The target is a bacterial protein of the DUF2190 family, or possibly one domain of it. Its binding site is formed mainly by β-strands and the loops beside them, and the binder was a nanobody.

Target sequence: MGRQIGEQLAGRSILRLPVAKGTKLVDGDIVALNAEGYAVQASKAADLVAAGAAQEHADNTAGENGDCYVRVQRGVFVLKNEGDIKETDLLKPCYFAGPDSVTLTADGSSVAGKVFAVEGDVVAVDMF

Starting nanobody: EVQLVESGGGLVQAGGSLRLSCVASGIDIDDNILAWYRQPPGNERDWVATIFSFQKLYADSVKGRFTVSRDNAKNTLYLQMNSLEPEDTATYYCWDFINKIWGQGTLVTVSS

Predicted complex (target, then binder):
Amino acid sequence: MGRQIGEQLAGRSILRLPVAKGTKLVDGDIVALNAEGYAVQASKAADLVAAGAAQEHADNTAGENGDCYVRVQRGVFVLKNEGDIKETDLLKPCYFAGPDSVTLTADGSSVAGKVFAVEGDVVAVDMF
Amino acid sequence: EVQLVESGGGLVQAGGSLRLSCVASGIDIDDNILAWYRQPPGNERDWVATIFSFQKLYADSVKGRFTVSRDNAKNTLYLQMNSLEPEDTATYYCWDFINKIWGQGTLVTVSS
């Protein structure tokens, strides 16, 4: 395993993660690790581990697992609200509903992070 | 005191383009969650786009046509609106997610 996991630069929480086979990530995409530990775009799927947001483009569509890497920022990020997250849900876990959206419904999905702030159609999600 | 001042609204033909500006004071826009909303005549305000750090989010109705951006040196938020349609007619507001401050709005009218 030649990947860097958990490395933190001074004052920053940046991971350099190996990218899954057949995956393309663009700057700003919400990133998760699949069950094998490779970076994928976030989605409504079980067994994902939320990583953060991509800080660069990484295109592994023609490669094998780990043929390229992506820098992923840990932190607080904005995602779309599926409509069920309210301000009273602060600090509760929320779950991926799509590549850039979250819901309180865990069924068939994975934890995206904790609700940090809510304003109508947008949720700030803590992915530390 | 935080203030947000929008400008750049006007009359434009369908298919045209327009760029809105929102000048902020009292905050540093590169560390804040900022958004564009719009209020069509006789309707409630609808979310349009949000920018935070390197992230940009868009409502489905504008994705691919509108681009949110900022100029940190000018402390200004922008909304580039391309391929405008009559249903984009609204007063556009800039909004600060954390401080809960609205601008005064700028009217965009898209004629058919």

Residues are numbered sequentially along each chain, without an antibody numbering scheme. All structures and outcomes here were computed, and none was confirmed by experiment.

In the starting model, the binder's CDR2 lay along target residues V76 to K80, while CDR3 covered target residues A117 to E119 and V122. The framework also took part: binder W47 rested against target K80, D121 and V122, and binder D60 formed a salt bridge with K80. Each trial was built on the working design, the best up to that point, and compared with it.

## Trial 1: position 100

As a variant of the starting design, K to W at position 100 was a weaker predicted binder. This CDR3 lysine had formed salt bridges with target E87 and E119. Tryptophan only grazed E119, and binder F97 also lost contact with target V122. A neutral ring probably could not replace a positive charge beside these acids, and the lysine stayed.

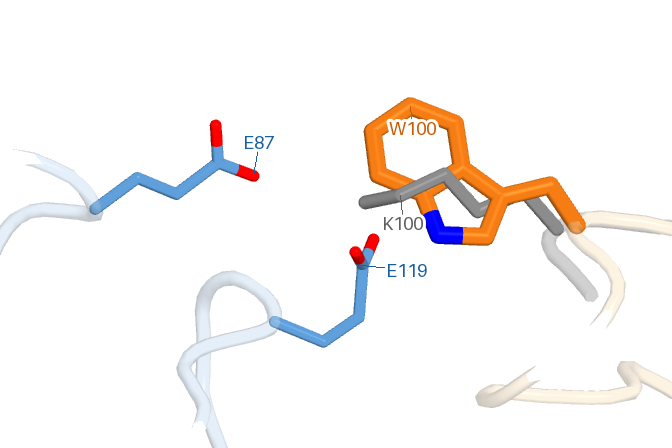
K to W at position 100 near target E87 and E119, with the old side chain in gray, the new one in orange and target residues in blue. Here and below, any dashes link polar atoms that lie close in one sampled model; some don't hold up in repeat predictions, and the text doesn't count them.

## Trial 2: position 55

With Q to E at position 55, predicted binding deteriorated sharply. The CDR2 glutamine had packed against target F77 and V78 and hydrogen-bonded to the V78 backbone. The variant could not be placed reliably on the target, so its contacts are unknown. Glutamate has nearly the same shape but lacks the amide hydrogen-bond donor, and its charge may be costly to bury against nonpolar residues. Glutamine was kept.

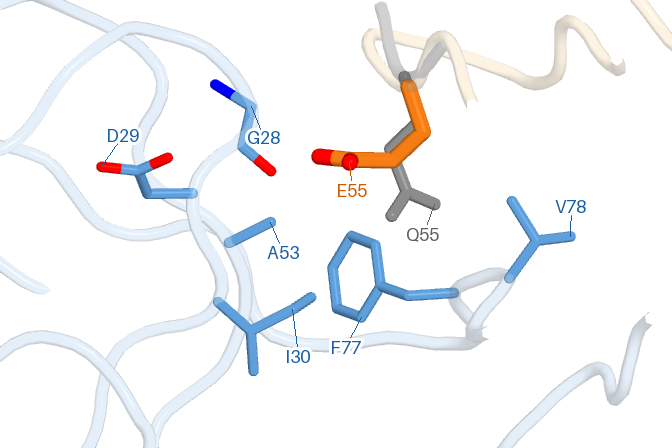
Q to E at position 55, laid onto the earlier design's pose, near target G28, F77 and V78.

## Trial 3: position 97

The variant with F to W at position 97 gained predicted affinity. In CDR3, phenylalanine had covered target A117, V118, E119 and V122. Tryptophan kept those contacts, reached V123 and hydrogen-bonded to E119, so its larger ring and NH group plausibly suited this partly nonpolar, partly acidic patch. Elsewhere, binder L57 touched target D100 and binder K63 formed a salt bridge with it, while binder K100 lost its bridge to target E87. This became the working design.

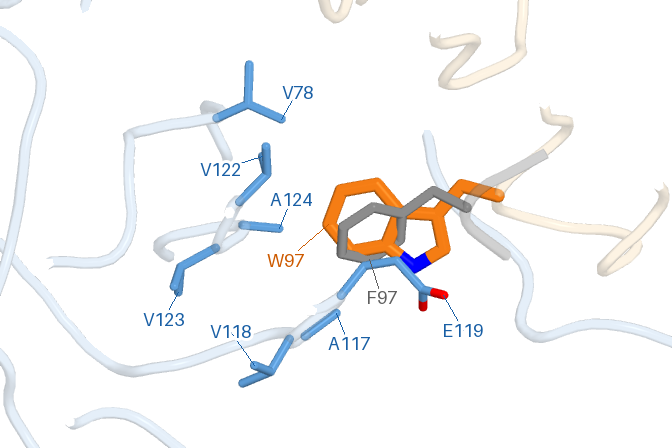
F to W at position 97, with target A117, V118, E119, V122 and V123.

## Trial 4: position 54

The outcome of F to N at position 54 was a predicted gain in binding. The CDR2 phenylalanine had lain against target G28, A53, Q55 and F77. Asparagine instead met target D27, hydrogen-bonding to it and to the backbone of target A54. Binder L57 also added contacts with target K80 and V122. This edge of the site seemed to reward hydrogen bonds more than nonpolar bulk, and the mutation was carried forward.

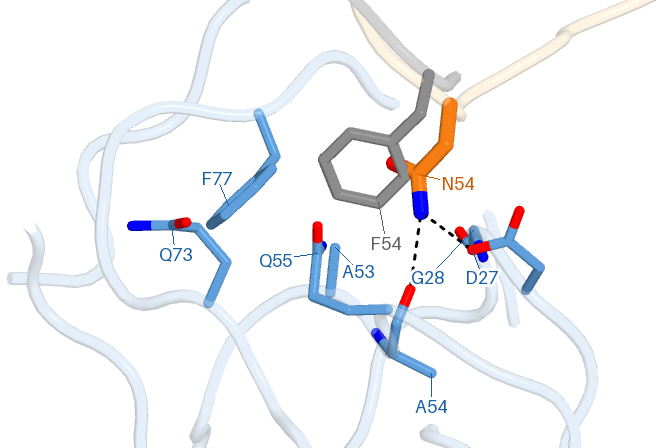
F to N at position 54, with target D27, G28, A53, A54, Q55 and F77.

## Trial 5: positions 31, 54 and 99

Combining D to N at position 31, N to F at position 54 and N to K at position 99 gave a weaker predicted binder. Binder N31 only brushed target G6, and position 99 had no stable contact with either side chain. Binder F54 recovered its old packing at the cost of both hydrogen bonds. Given trial 4, that reversal was the likeliest cause, though this trial did not isolate it. None of the three was kept.

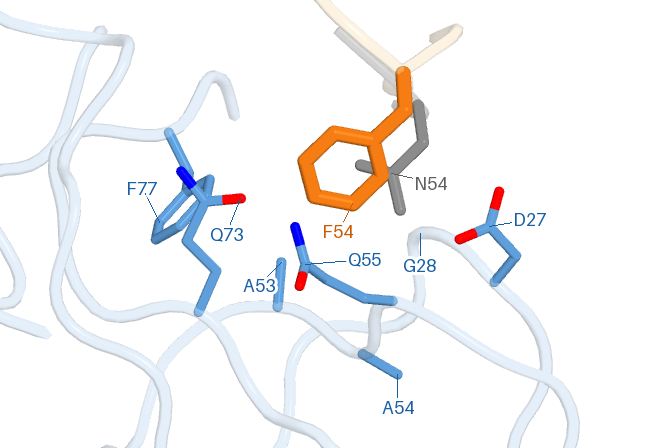
N to F at position 54, with target D27, G28, A53, A54, Q55 and F77.

## Trial 6: position 29

With I to L at position 29, predicted binding held steady. Neither isomer made lasting contact with the target from this CDR1 position, which was consistent with the result. Isoleucine stayed.

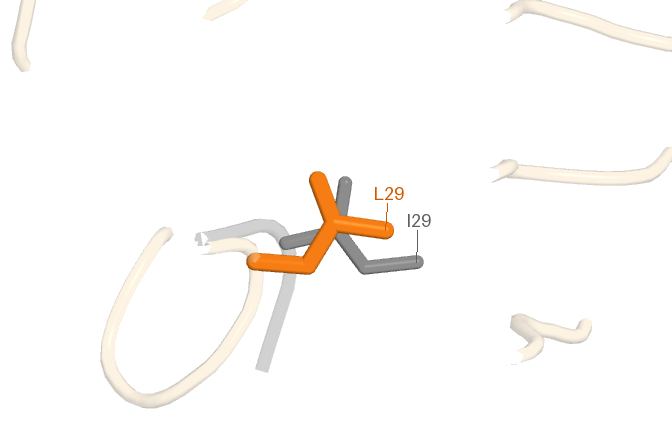
I to L at position 29, with no target residue close enough to draw.

## Trial 7: position 53

The variant with S to N at position 53 kept its predicted affinity. Although it sat between two contacting CDR2 residues, neither serine nor asparagine engaged the target consistently. The working design was unchanged.

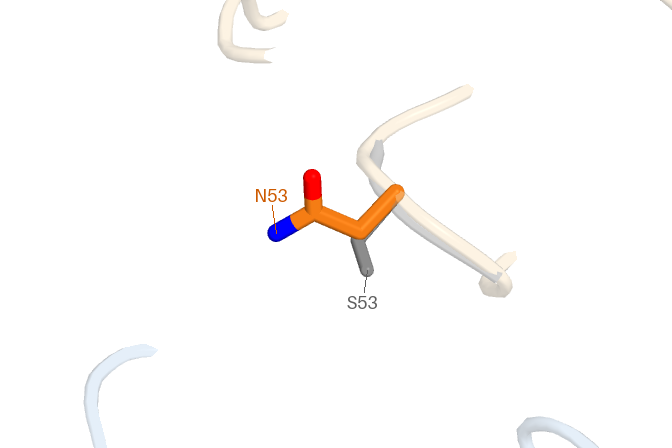
S to N at position 53, with no target residue near enough to show.

## Trial 8: position 54

The outcome of N to V at position 54 was a predicted loss of binding. Valine touched target D27 and G28, but its side chain could not make asparagine's hydrogen bonds to D27 and the target A54 backbone. Binder L57 also lost contact with target K80. Both a large and a small nonpolar residue had now done worse here, suggesting that the amide mattered more than size alone. Asparagine was retained.

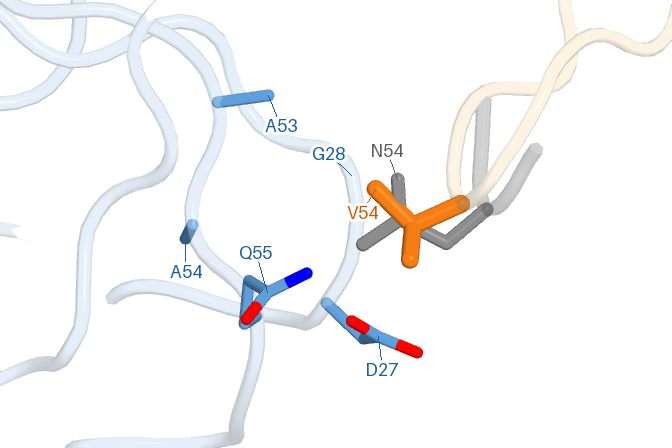
N to V at position 54, with target D27, G28 and A54.

## Trial 9: position 52

As a variant of the working design, F to L at position 52 was predicted to bind more weakly. The CDR2 phenylalanine had rested on target V78. Leucine touched both F77 and V78, and binder T50 gained contact with target V122, so the contacts did not explain the loss. The flat ring may simply have fitted better, and it stayed.

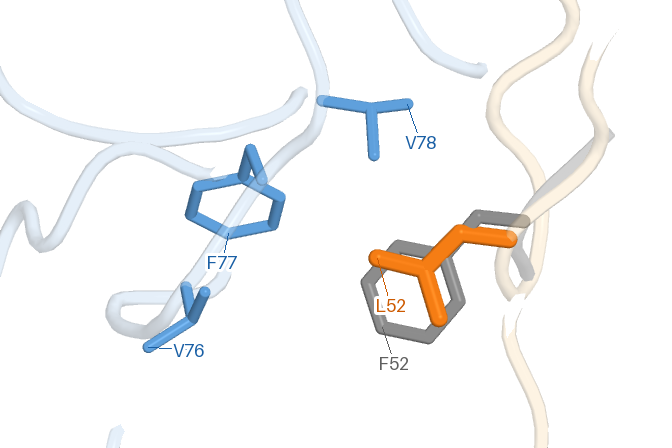
F to L at position 52, with target V76, F77 and V78.

## Trial 10: position 31

With D to N at position 31 alone, computed binding was about the same. Neither side chain held a target contact from this CDR1 position. The mutation was not kept, but its neutrality further pointed to position 54 as the cause in trial 5.

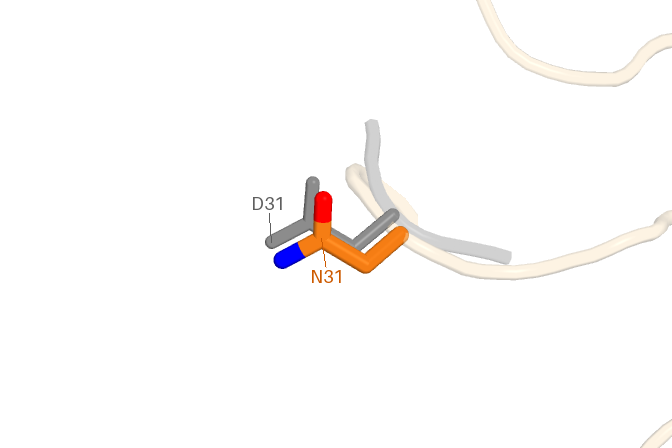
D to N at position 31, with no target residue within drawing range.

## Trial 11: position 30

The variant with D to E at position 30 retained its predicted affinity. The mutation lengthened a CDR1 side chain without changing its charge, and neither form settled against the target. Aspartate remained.

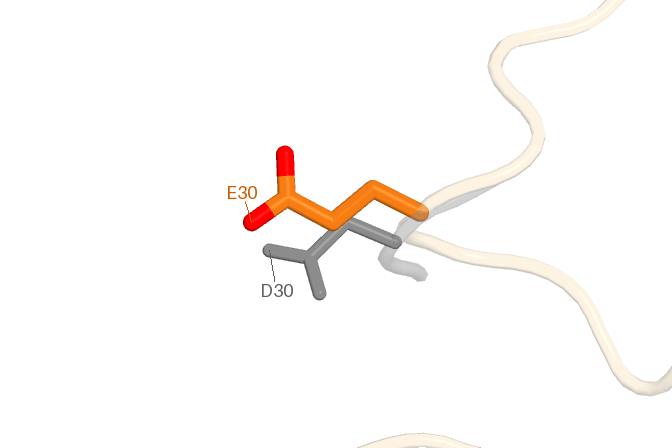
D to E at position 30, with no target residue close enough to draw.

## Trial 12: positions 52, 55 and 58

The outcome of F to Y at position 52, Q to N at position 55 and Y to W at position 58 was a predicted loss of binding. Binder Y52 still lay on target V78, and binder N55 kept the packing on target F77 and V78 and the hydrogen bond to the V78 backbone. Binder W58 preserved the bond from its own backbone to target K80. These unchanged contacts offered no explanation, and no single mutation could be blamed. All three were dropped.

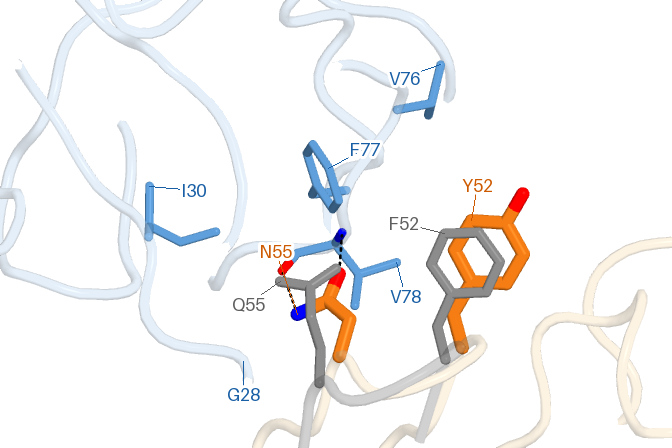
Q to N at position 55 and F to Y at position 52, with target V76, F77 and V78.

## Trial 13: positions 32, 53 and 98

Together, N to R at position 32, S to N at position 53 and I to D at position 98 made a stronger predicted binder. These positions, one in each CDR, had no persistent target contact before or after, so direct contacts did not account for the gain. Altered loop conformation or longer-range electrostatics were possibilities. The mutation at 53 had been neutral alone, but the other two were not separated. All three entered the working design.

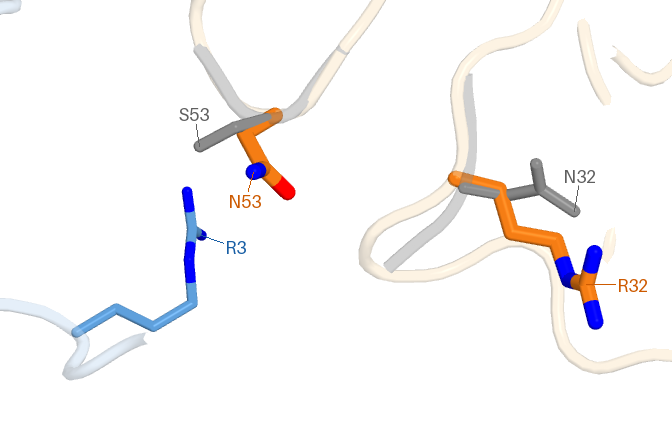
S to N at position 53 and N to R at position 32, with target R3.

## Trial 14: position 34

With L to M at position 34, predicted binding was essentially unchanged. One nonpolar CDR1 side chain replaced another of similar size, and neither had a stable target contact. Leucine stayed.

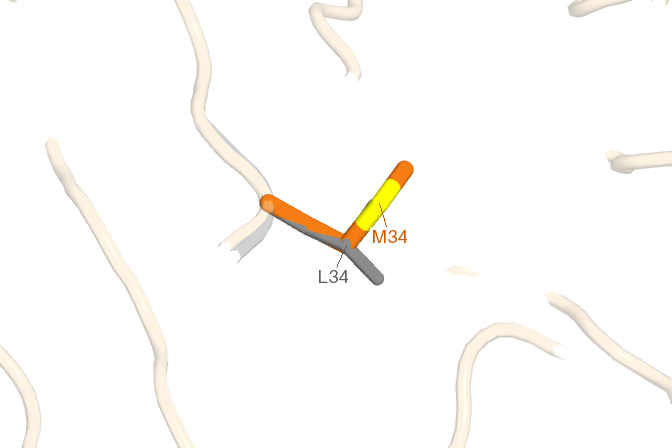
L to M at position 34, with no target residue near enough to show.

## Trial 15: position 57

The variant with L to D at position 57 lost a great deal of predicted affinity. This CDR2 leucine had packed against target V78, L79, K80, D100 and V122. With aspartate, no trustworthy bound structure emerged. A short, charged side chain probably gave up nonpolar packing and may also have been repelled by target D100. Leucine was retained.

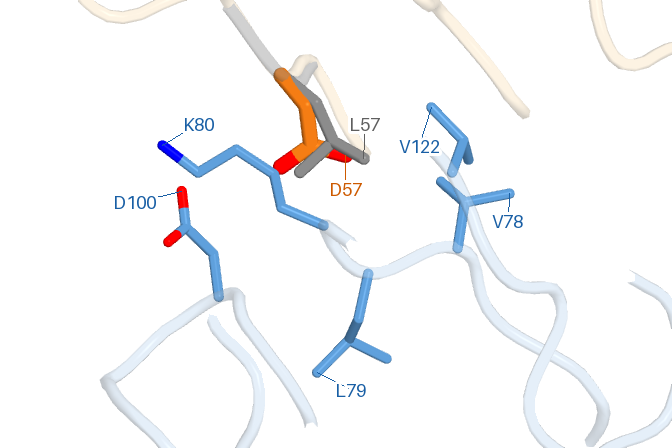
L to D at position 57, laid onto the earlier design's pose, with target V78, L79, K80, D100 and V122.

## Trial 16: position 50

The outcome of T to S at position 50 was a drop in predicted binding. Both side chains only skimmed target V122, so the contacts revealed little. Threonine's extra methyl group may have filled space or supported its CDR2 neighbors, and it was kept.

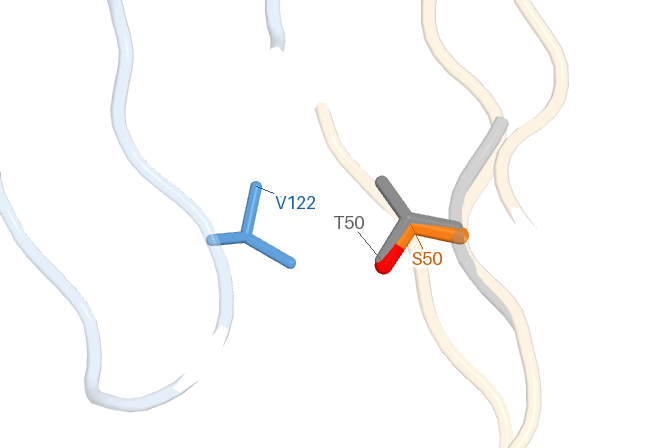
T to S at position 50, with target V122.

## Trial 17: position 100

Applied to the current working design, K to W at position 100 gave a weaker predicted binder. Tryptophan packed against target E119 this time, but lysine's salt bridge to that residue was lost. As in trial 1, charge pairing appeared to be worth more than a larger surface, and lysine stayed.

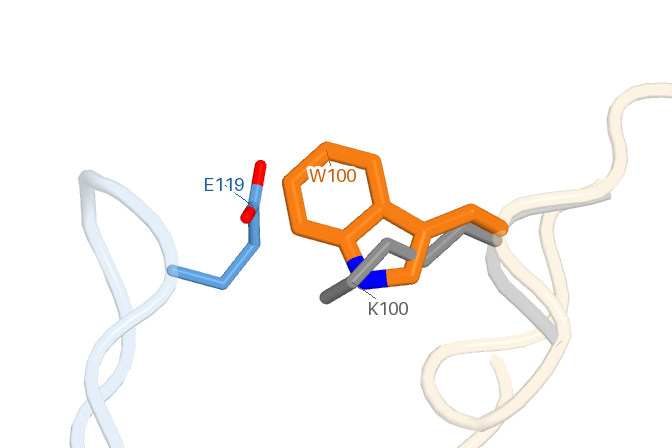
K to W at position 100, with target E119.

## Trial 18: positions 57, 58 and 97

With L to Q at position 57, Y to N at position 58 and W to Y at position 97, predicted binding fell steeply. Binder Q57 stayed against target V78, L79 and K80 and hydrogen-bonded to the V78 backbone, but no longer reached D100 or V122. Binder N58 kept its backbone bond to target K80. Binder Y97 still covered target A117 to E119 and bonded to the V118 backbone, but it too lost V122.

Elsewhere, binder Y37 gained a hydrogen bond to target E119, and binder Q55 gained one to the target G28 backbone. Binder F52 shifted from target F77 to V76, while binder I33 and N54 lost their packing on target V78 and D27, respectively. The new hydrogen bonds apparently did not offset the lost packing, though the loss could not be assigned to one mutation. None was kept.

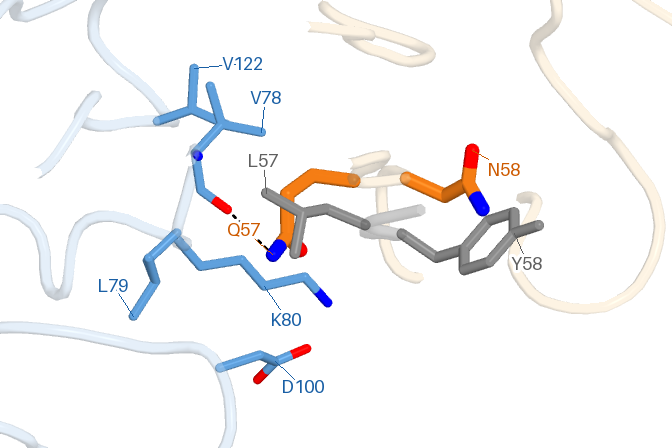
L to Q at position 57 and Y to N at position 58, with target V78, L79, K80, D100 and V122.

## Trial 19: positions 52, 53 and 55

The variant with F to W at position 52, N to L at position 53 and Q to P at position 55 suffered a large loss of predicted affinity. Binder F52 and Q55 had both packed against target F77 and V78, while binder N53 had no regular contact. The variant's placement was too uncertain to read contacts from. Proline cannot make glutamine's hydrogen bond to the V78 backbone and may have distorted CDR2, while tryptophan may have crowded the strand. These possibilities were not separated, and all three mutations were discarded.

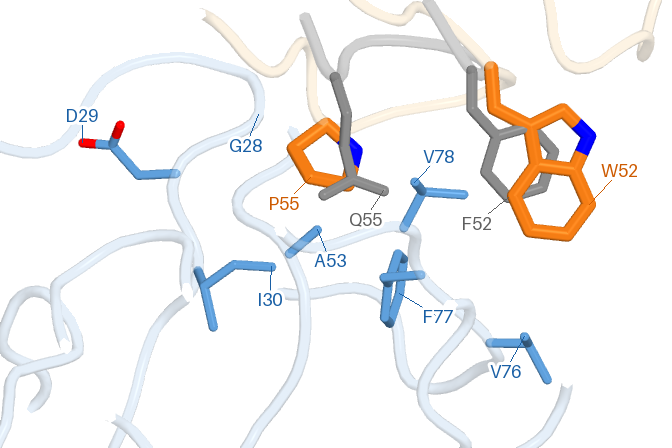
Q to P at position 55 and F to W at position 52, laid onto the earlier design's pose, with target V76, F77 and V78.

## The final design and what the target wants

The best design came from trial 13. It was predicted to bind far better than the start, with a confidently modelled interface. It carried F to W at position 97, F to N at position 54, N to R at position 32, S to N at position 53 and I to D at position 98.

Final nanobody: EVQLVESGGGLVQAGGSLRLSCVASGIDIDDRILAWYRQPPGNERDWVATIFNNQKLYADSVKGRFTVSRDNAKNTLYLQMNSLEPEDTATYYCWDWDNKIWGQGTLVTVSS

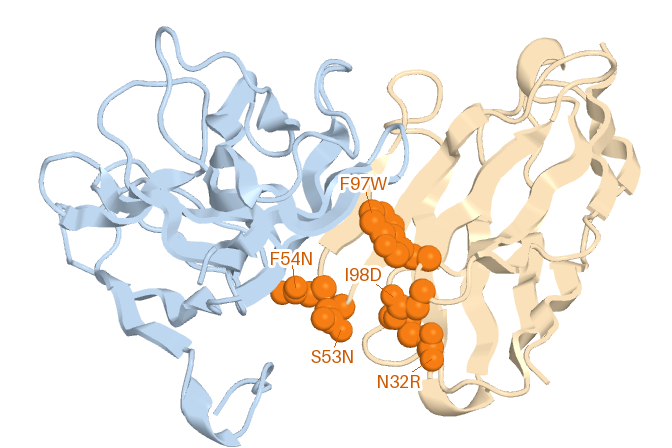
The whole final complex, with the target in pale blue, the binder in pale orange and side chains that differ from the start as orange spheres.

The predictions favored nonpolar cover over target F77 to L79 and V122, supplied by binder F52 and L57, along with tryptophan at binder position 97 across target A117 to E119 and V122. They favored neutral amides at two CDR2 positions: binder N54 for target D27 and the A54 backbone, and binder Q55 for the target V78 backbone. Lysine at binder position 100 suited target E119, and threonine did better than serine at binder position 50.

Binder I33, W47, D60, K63 and W95 also contacted the target in the final model, but were never varied. Binder position 58 bonded to target K80 through its backbone, and its side-chain preference was not isolated. Conservative mutations at binder positions 29, 30, 31 and 34 made little predicted difference, while the trio at 32, 53 and 98 helped for unclear reasons.

Above all, the predictions argued against acidic side chains at binder positions 55 and 57. They also disfavored nonpolar residues at 54, leucine at 52 and trading the positive charge at 100 for aromatic bulk.